# Side Chain by Side Chain: A Minibinder for Aminoglycoside 3'-Phosphotransferase

Our target is aminoglycoside 3'-phosphotransferase from Pseudomonadota.

Here is its sequence: MNIPNKWREQFPQALIEQQAIGESRADVFRLRQSGSADLFLKAEPVEEQGELADEIKRLRWLQQVNLPAPVVLDALTDNHHHWLLMTAVPGRDLASATTLSAAQTIDILATALLRLHQVPIAQCPFDHALKSRIARAQQHVSAGLVDETDFDDERLGRSAEDVLAELMSTQPNTYDPVVAHGDACLPNFMAQDGRFSGFIDCGRLGVSDRYQDLALAARSIERNLGLEWVKPFFERYGVEPDEQRVRFYCLLDEFF

And here is our starting minibinder: MSAATKRAMRQAIYETIQALEDRVYAAQDEILDNPDDQEIVAYNRGKIAELQAMRKELQKMLQ

The predicted pose of the binder on its target:
Amino acid sequence: MNIPNKWREQFPQALIEQQAIGESRADVFRLRQSGSADLFLKAEPVEEQGELADEIKRLRWLQQVNLPAPVVLDALTDNHHHWLLMTAVPGRDLASATTLSAAQTIDILATALLRLHQVPIAQCPFDHALKSRIARAQQHVSAGLVDETDFDDERLGRSAEDVLAELMSTQPNTYDPVVAHGDACLPNFMAQDGRFSGFIDCGRLGVSDRYQDLALAARSIERNLGLEWVKPFFERYGVEPDEQRVRFYCLLDEFF
Amino acid sequence: MSAATKRAMRQAIYETIQALEDRVYAAQDEILDNPDDQEIVAYNRGKIAELQAMRKELQKMLQ
């Protein structure tokens, strides 16, 4: 592990350990120092289609609007990687917070999403217009960037082109714009002492239909807690489930 | 395998990963509390490497 010299010199006694989980574009490291709070580093190769610059912008915006998320402490680029140094959000993510009941988990998630979705969209500079998202999905299919082996179980065995055709034919007529997290699954929401402590992995945040978040939340709840908790989640959030939009935004996610 | 069985397996894997993370954290505490003791540092670095290898194997099962 070759962290930037600037930070090696700034944190000479720190223990730095890679966190092995997640998508694979960025490596995540925990930085520990005696007598100080933990910090996190992210490293993303310069040569790949990057999301880290987008995450830095979203984290800075989240701080401006006083929503809990990692605070950007520093960022730099060396010959091989983009680097982000940030504060740690306290607690554990909702997928691994095994001391929480399912009821507590859905309450925390729904409340966190309501808080984010109530931010006026005019304040958010990031636009994820659906037409642009669909065009990007088509571009990923054409470039062979869609991992068909990573499709949700109900779609395994289908081609990316077939799934794209379904996406195009099922586009919703309804648009309820909010500031969406963009990847609202249980691992991306932190809790401490039974309370929401912050959003993480915010690189896809932007103005979108609320079902960009509600669909992925429902999928994550079903996967981790069970189908019986999906309806209580929608009740806590305060909408009747729109099954068409749930399906559509889960389809859209397959391309990213 | 049933959906309920899959969820129970995921929960058990998450609990085990969490326990391993707690042990890594404790071993790191030993190093941070004793940075000049080469025996303590070397022992705990070996322990962390073993625990992290176990975590990586378990995390693959969540994929």

Every structure and binding outcome we discuss is a computer prediction rather than a measurement.

## 1. p.Arg55Ile/p.Gln59Tyr

We begin with two substitutions on the binder's second helix. Arg55 only grazes target Gln19, while Gln59 rests against target Ala20. Binding-wise, this candidate is predicted to be greatly improved over the start, and it becomes the current lead.

Ile55 now sits against target Ala20, which Tyr59 just brushes. Elsewhere, binder Ile48 and Gln63 pick up target Glu17 and Glu23, respectively. Better nonpolar packing may settle this helix onto the target's loop, but we cannot credit either substitution alone.

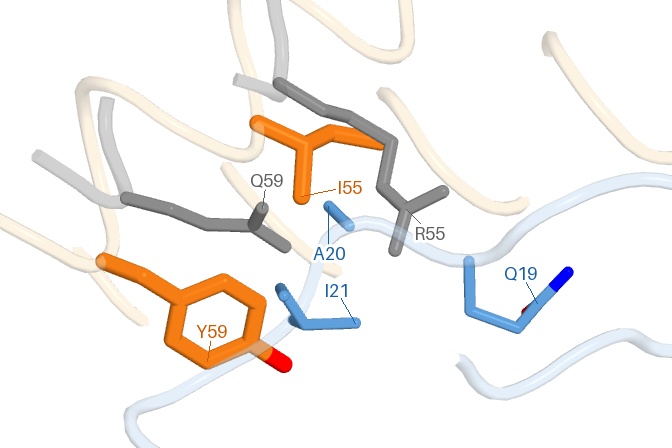
Here is p.Arg55Ile/p.Gln59Tyr, with old side chains in gray, new ones in orange, and target Gln19, Ala20 and Ile21 in blue. Only one of the repeated predictions is pictured each time, with dashes for its possible hydrogen bonds; a bond that most other predictions lack is treated as absent in the text.

## 2. p.Ala3Asn/p.Arg10Glu

Over on the binder's first helix, Ala3 has no lasting partner, whereas Arg10 lies against target Arg223 and hydrogen-bonds to target Asn224. Versus the current lead, the modelled candidate is probably the weaker binder, so we keep neither substitution.

Neither new residue holds a steady contact, and binder Gln63 lets go of target Glu23. Losing the arginine's reach and hydrogen-bond donors seems the likeliest cause, although Asn3 could contribute.

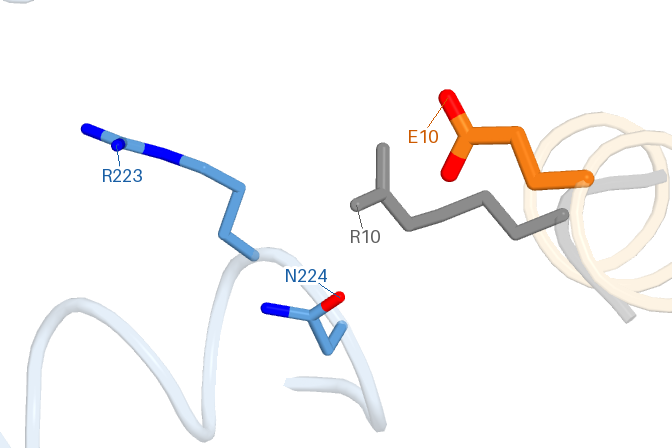
We see p.Arg10Glu beside target Arg223 and Asn224.

## 3. p.Lys56Leu

Lys56, on the binder's second helix, makes only glancing contact with target Ala20. Now, when it comes to p.Lys56Leu, predicted binding gets worse, and lysine stays.

Leucine touches that alanine just as lightly, so the contacts do not explain the drop.

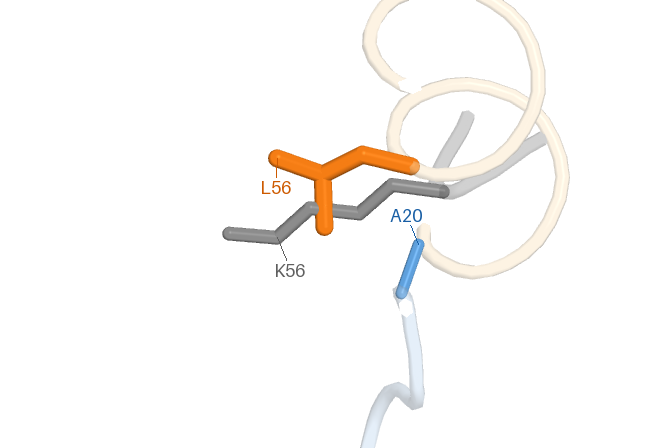
This is p.Lys56Leu near target Ala20.

## 4. p.Gln52Glu

One turn back along that helix, binder Gln52 hydrogen-bonds to the backbone of target Gln18 and Ala20. Computed binding after p.Gln52Glu is worse than that of the current lead, so we retain glutamine.

Those backbone bonds disappear, and the new carboxylate sits near target Glu17. Binder Ile48, Ile55 and Gln63 all lose their packing, though binder Leu32 gains target Gln33. Glutamate has nearly glutamine's shape, so the likely trouble is charge repulsion together with a missing hydrogen-bond donor.

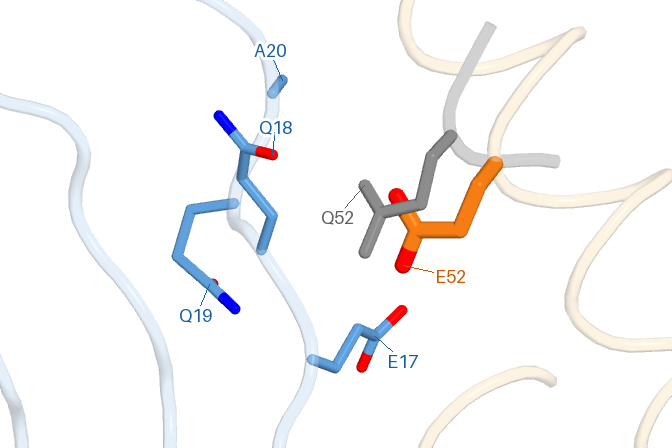
Here p.Gln52Glu appears with target Glu17, Gln18, Gln19 and Ala20.

## 5. p.Glu15Gly/p.Gln63Ile

Binder Glu15, in the first helix, leans on target Thr98. Gln63, the binder's last residue, touches and hydrogen-bonds to target Glu23. For this candidate, predicted affinity is similar to that of the current lead, which stays in place.

Glycine hardly reaches the threonine, and isoleucine finds no steady partner. The original contacts may be worth little, though the two substitutions could also offset each other.

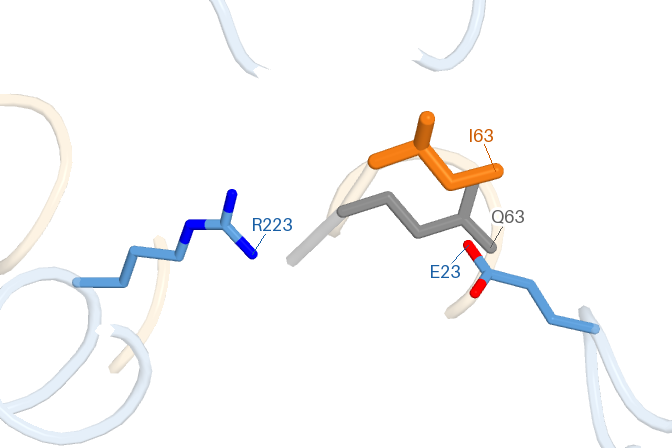
This view shows p.Gln63Ile with target Glu23 and Arg223.

## 6. p.Gln28Asn

Now look at where the binder's first helix crosses the target's strands. Its Gln28 nestles against target Leu15 and Arg32, hydrogen-bonding to the arginine. Binding-wise, the p.Gln28Asn candidate is predicted to be impaired, and we leave it behind.

Asparagine still touches both neighbors, but the hydrogen bond is gone. The same amide, on a chain one methylene shorter, apparently cannot reach the bonding position.

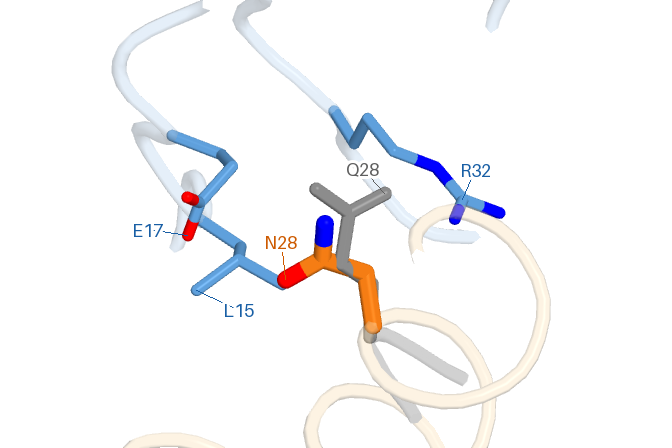
We see p.Gln28Asn among target Leu15, Glu17 and Arg32.

## 7. p.Ile31Lys

Near the end of the first helix, binder Ile31 makes a hydrophobic contact with target Leu15. Versus the current lead, the lysine candidate is expected to be the weaker binder, so isoleucine remains.

Lysine keeps contact with the leucine and even adds a salt bridge to target Glu17. Charged groups give up favorable interactions with water when they pair, so that bridge may not repay the loss of a branched, nonpolar side chain.

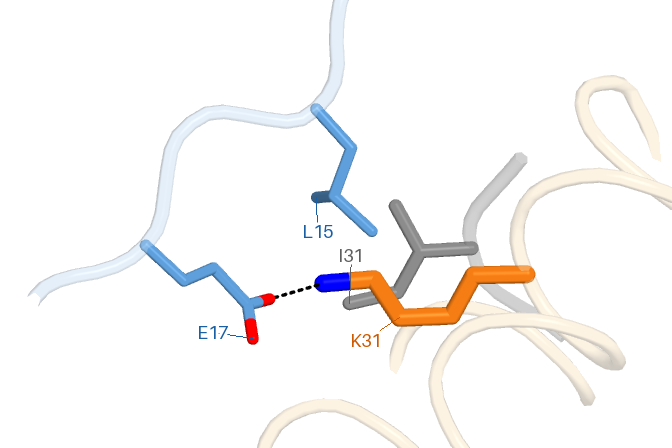
Here is p.Ile31Lys beside target Leu15 and Glu17.

## 8. p.Arg7Ile

At the other end of that helix, binder Arg7 lies against target Leu225. When it comes to p.Arg7Ile, modelled binding gets better, and this candidate becomes the current lead.

Isoleucine spreads its contact across target Asn224, Leu225 and Gly226. The arginine has no salt bridge here to justify its charge, and a compact hydrophobic group plausibly fits the end of this target helix more snugly.

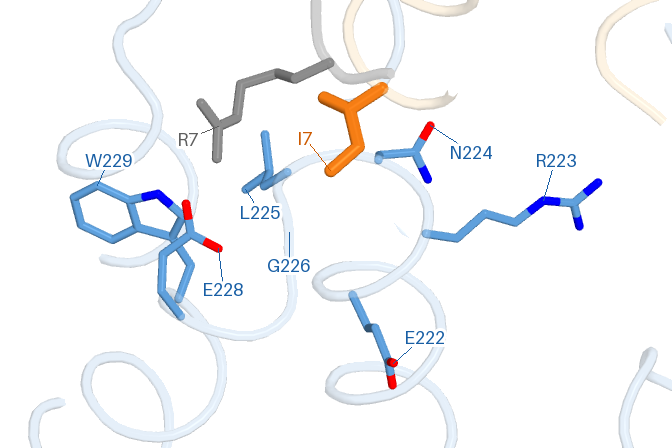
This is p.Arg7Ile with the target stretch from Glu222 to Gly226.

## 9. p.Ile31Tyr

We return to binder Ile31, still resting on target Leu15, and put in tyrosine. Predicted binding after this substitution is far worse than that of the current lead, and we discard it.

The candidate cannot be placed on the target with any confidence, so we have no new contacts to read. The ring may simply be too bulky. Taken with the lysine result, this suggests a site that prefers something compact and wholly nonpolar.

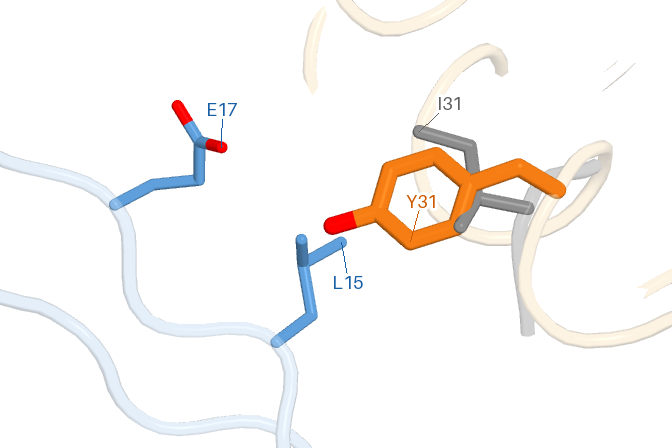
Here p.Ile31Tyr is laid onto the earlier design's pose, beside target Leu15 and Glu17.

## 10. p.Tyr14Arg/p.Tyr59Gln

This candidate replaces a tyrosine on each binder helix. Tyr14 covers target Ala95 and Ser96, while Tyr59, in the current lead, lies along target Ala20, Ile21 and Gly22. Its computed affinity versus the current lead is lower, so both tyrosines stay.

Arg14 touches target Ala95 and hydrogen-bonds to its backbone and to target Asn224. Gln59 bonds to the backbone of target Ala20, while binder Ile7 loses target Gly226. Broad aromatic contact may matter more than these new hydrogen bonds, but we cannot divide the loss between the two sites.

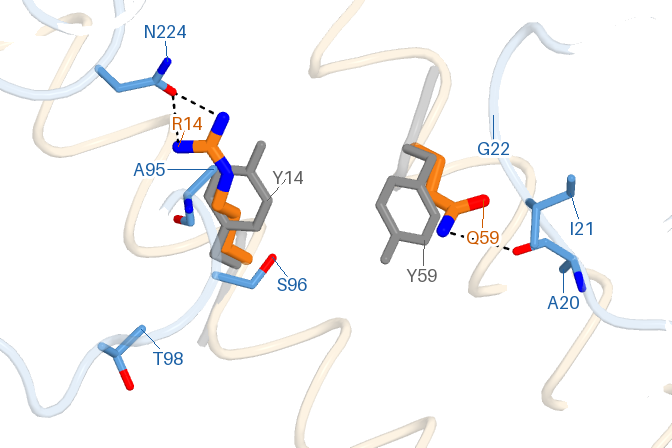
We see p.Tyr14Arg/p.Tyr59Gln with target Ala20, Ile21, Gly22, Ala95, Ser96 and Asn224.

## 11. p.Gln18Asn

Midway along the first helix, the binder's Gln18 contacts target Arg92 and Thr98, hydrogen-bonding to that threonine and to the backbone of target Ser96. Binding-wise, the p.Gln18Asn candidate is predicted to be improved, and we carry it forward as the current lead.

Asparagine gives up the threonine, keeps the serine bond, and now hydrogen-bonds to the arginine as well as touching it. The shorter amide seems better placed for this loop. Notice that the same shortening costs a hydrogen bond at binder position 28, so the useful length depends on the site.

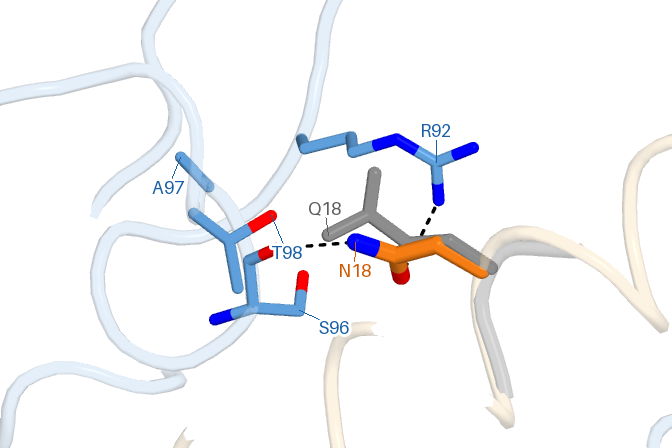
This view shows p.Gln18Asn with target Arg92, Ser96, Ala97 and Thr98.

## 12. p.Gln11Arg

Two turns earlier, binder Gln11 just skims target Thr98. Versus the current lead, the arginine candidate is predicted to be about an equally good binder, and we do not adopt it.

Arginine does settle against the threonine and hydrogen-bond to its backbone. Perhaps the cost of pinning down a long, flexible side chain cancels that gain.

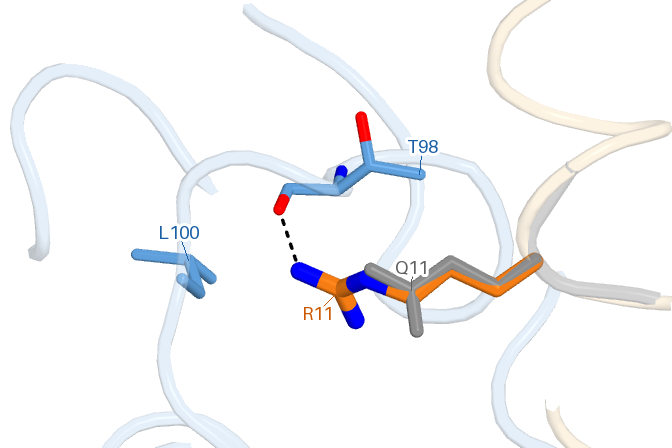
Here is p.Gln11Arg near target Thr98 and Leu100.

## 13. p.Tyr14Met

Here we change binder Tyr14 alone, where its ring lies over target Ala95 and Ser96. With p.Tyr14Met, expected binding to the target gets worse, so we keep the ring.

Methionine contacts target Ser96 and Thr98 but leaves the alanine, and binder Asn18 gains a hydrogen bond to that threonine. A flat, rigid ring probably covers this loop better than a flexible chain, a reading that also fits the earlier candidate with arginine here.

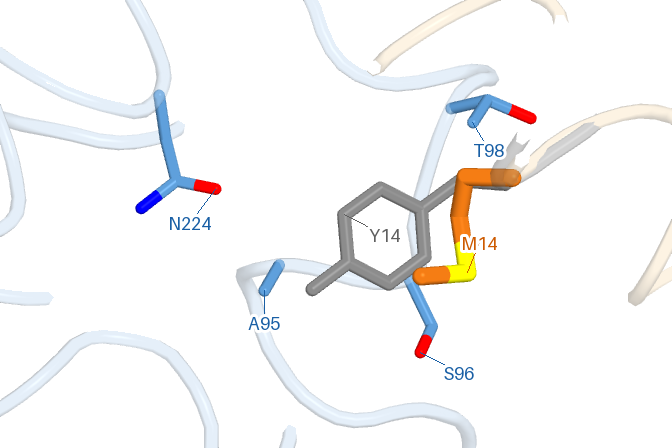
This is p.Tyr14Met with target Ala95, Ser96, Thr98 and Asn224.

## 14. p.Asn18Asp

Binder Asn18, you will recall, hydrogen-bonds to target Arg92 and the backbone of target Ser96. Modelled binding after p.Asn18Asp is worse than that of the current lead, and asparagine stays.

Aspartate forms a salt bridge with the arginine, but binder Glu21 loses its own bridge to that same residue, and the serine bond vanishes. With binder Glu21 and Asp22 already nearby, another acid probably just competes for one positive charge.

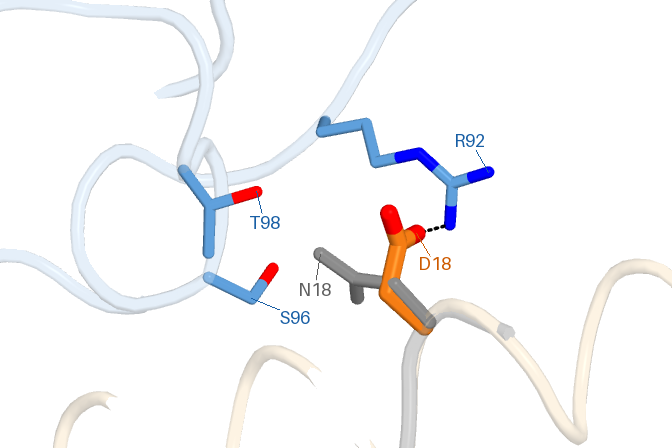
We see p.Asn18Asp beside target Arg92, Ser96 and Thr98.

## 15. p.Tyr25Asp

Binder Tyr25, on the first helix, lies across target Arg30, Arg32 and Asp38. It hydrogen-bonds to that aspartate and shares a backbone hydrogen bond with target Arg32. For the p.Tyr25Asp candidate, predicted affinity is similar to that of the current lead, which we retain.

Aspartate preserves the backbone bond and exchanges the ring's contacts for a salt bridge to target Arg30. These two ways of meeting an arginine-rich patch appear roughly to balance.

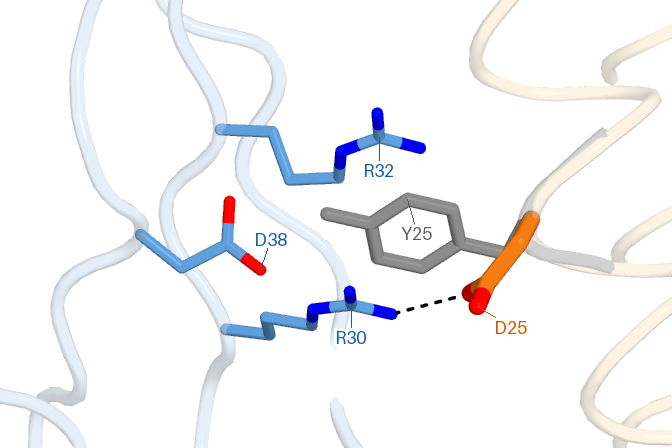
Here p.Tyr25Asp appears with target Arg30, Arg32 and Asp38.

## 16. p.Gln28Arg

One turn along, binder Gln28 still touches target Leu15 and hydrogen-bonds to target Arg32. Binding-wise, the p.Gln28Arg candidate is predicted to be severely impaired, and we set it aside.

Arginine keeps the leucine contact but loses the hydrogen bond and brings positive charge close to target Arg30 and Arg32. Binder Tyr25 also loses its hold on target Asp38. Repulsion probably disturbs the whole patch, which would explain a larger penalty than we get with asparagine.

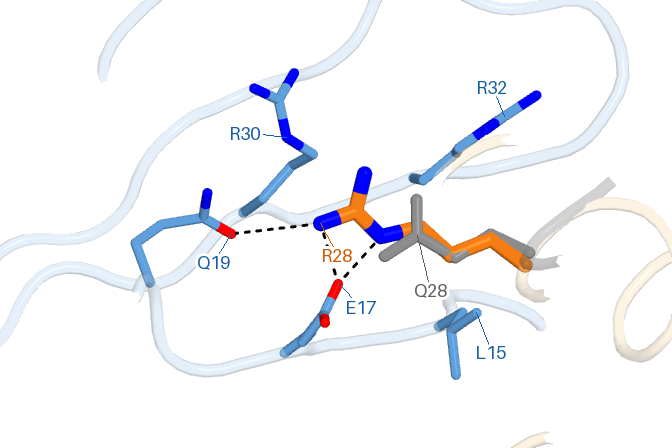
This view shows p.Gln28Arg among target Leu15, Glu17, Gln19, Arg30 and Arg32.

## What this target wants from a binder

Our best design overall carries p.Arg7Ile/p.Gln18Asn/p.Arg55Ile/p.Gln59Tyr. It is predicted to bind far better than the start, with a confidently modelled interface.

Here is its sequence: MSAATKIAMRQAIYETINALEDRVYAAQDEILDNPDDQEIVAYNRGKIAELQAMIKELYKMLQ

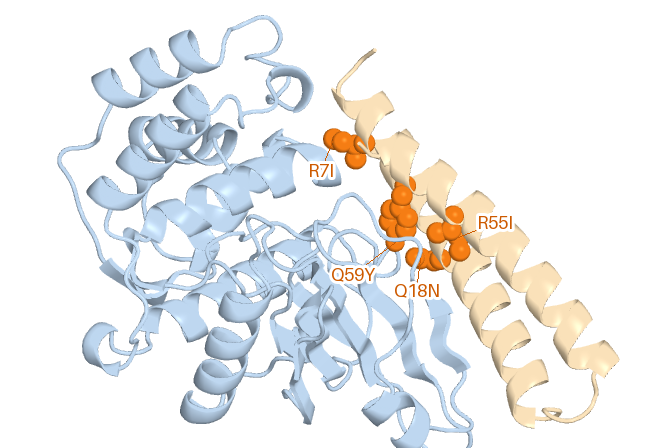
The whole final complex shows the target in pale blue and the binder in pale orange, with side chains that differ from the start as orange spheres.

So what should you take home? The binder's first helix carries most of the interface. Along it, the predictions favor compact hydrophobic side chains at positions 7 and 31, an aromatic ring at 14, and probably arginine at 10. They also favor neutral amides of particular lengths: asparagine at 18 and glutamine at 28. Position 25 accepts either tyrosine or aspartate. Binder Glu21 and Asp22 pair with target Arg92, and binder Asp29 with target Arg32, though no candidate tests those acids directly.

On the binder's second helix, the predictions favor Ile55 and Tyr59 as a pair against target Ala20 and Ile21, with glutamine kept at 52 and lysine at 56.

Finally, they argue against placing like charges together, as with an acid at binder position 52 or arginine at 28, and against another acid at 18 or a bulky ring at 31. At these sites, they favor a side chain that fits its neighbors over one that merely adds a salt bridge.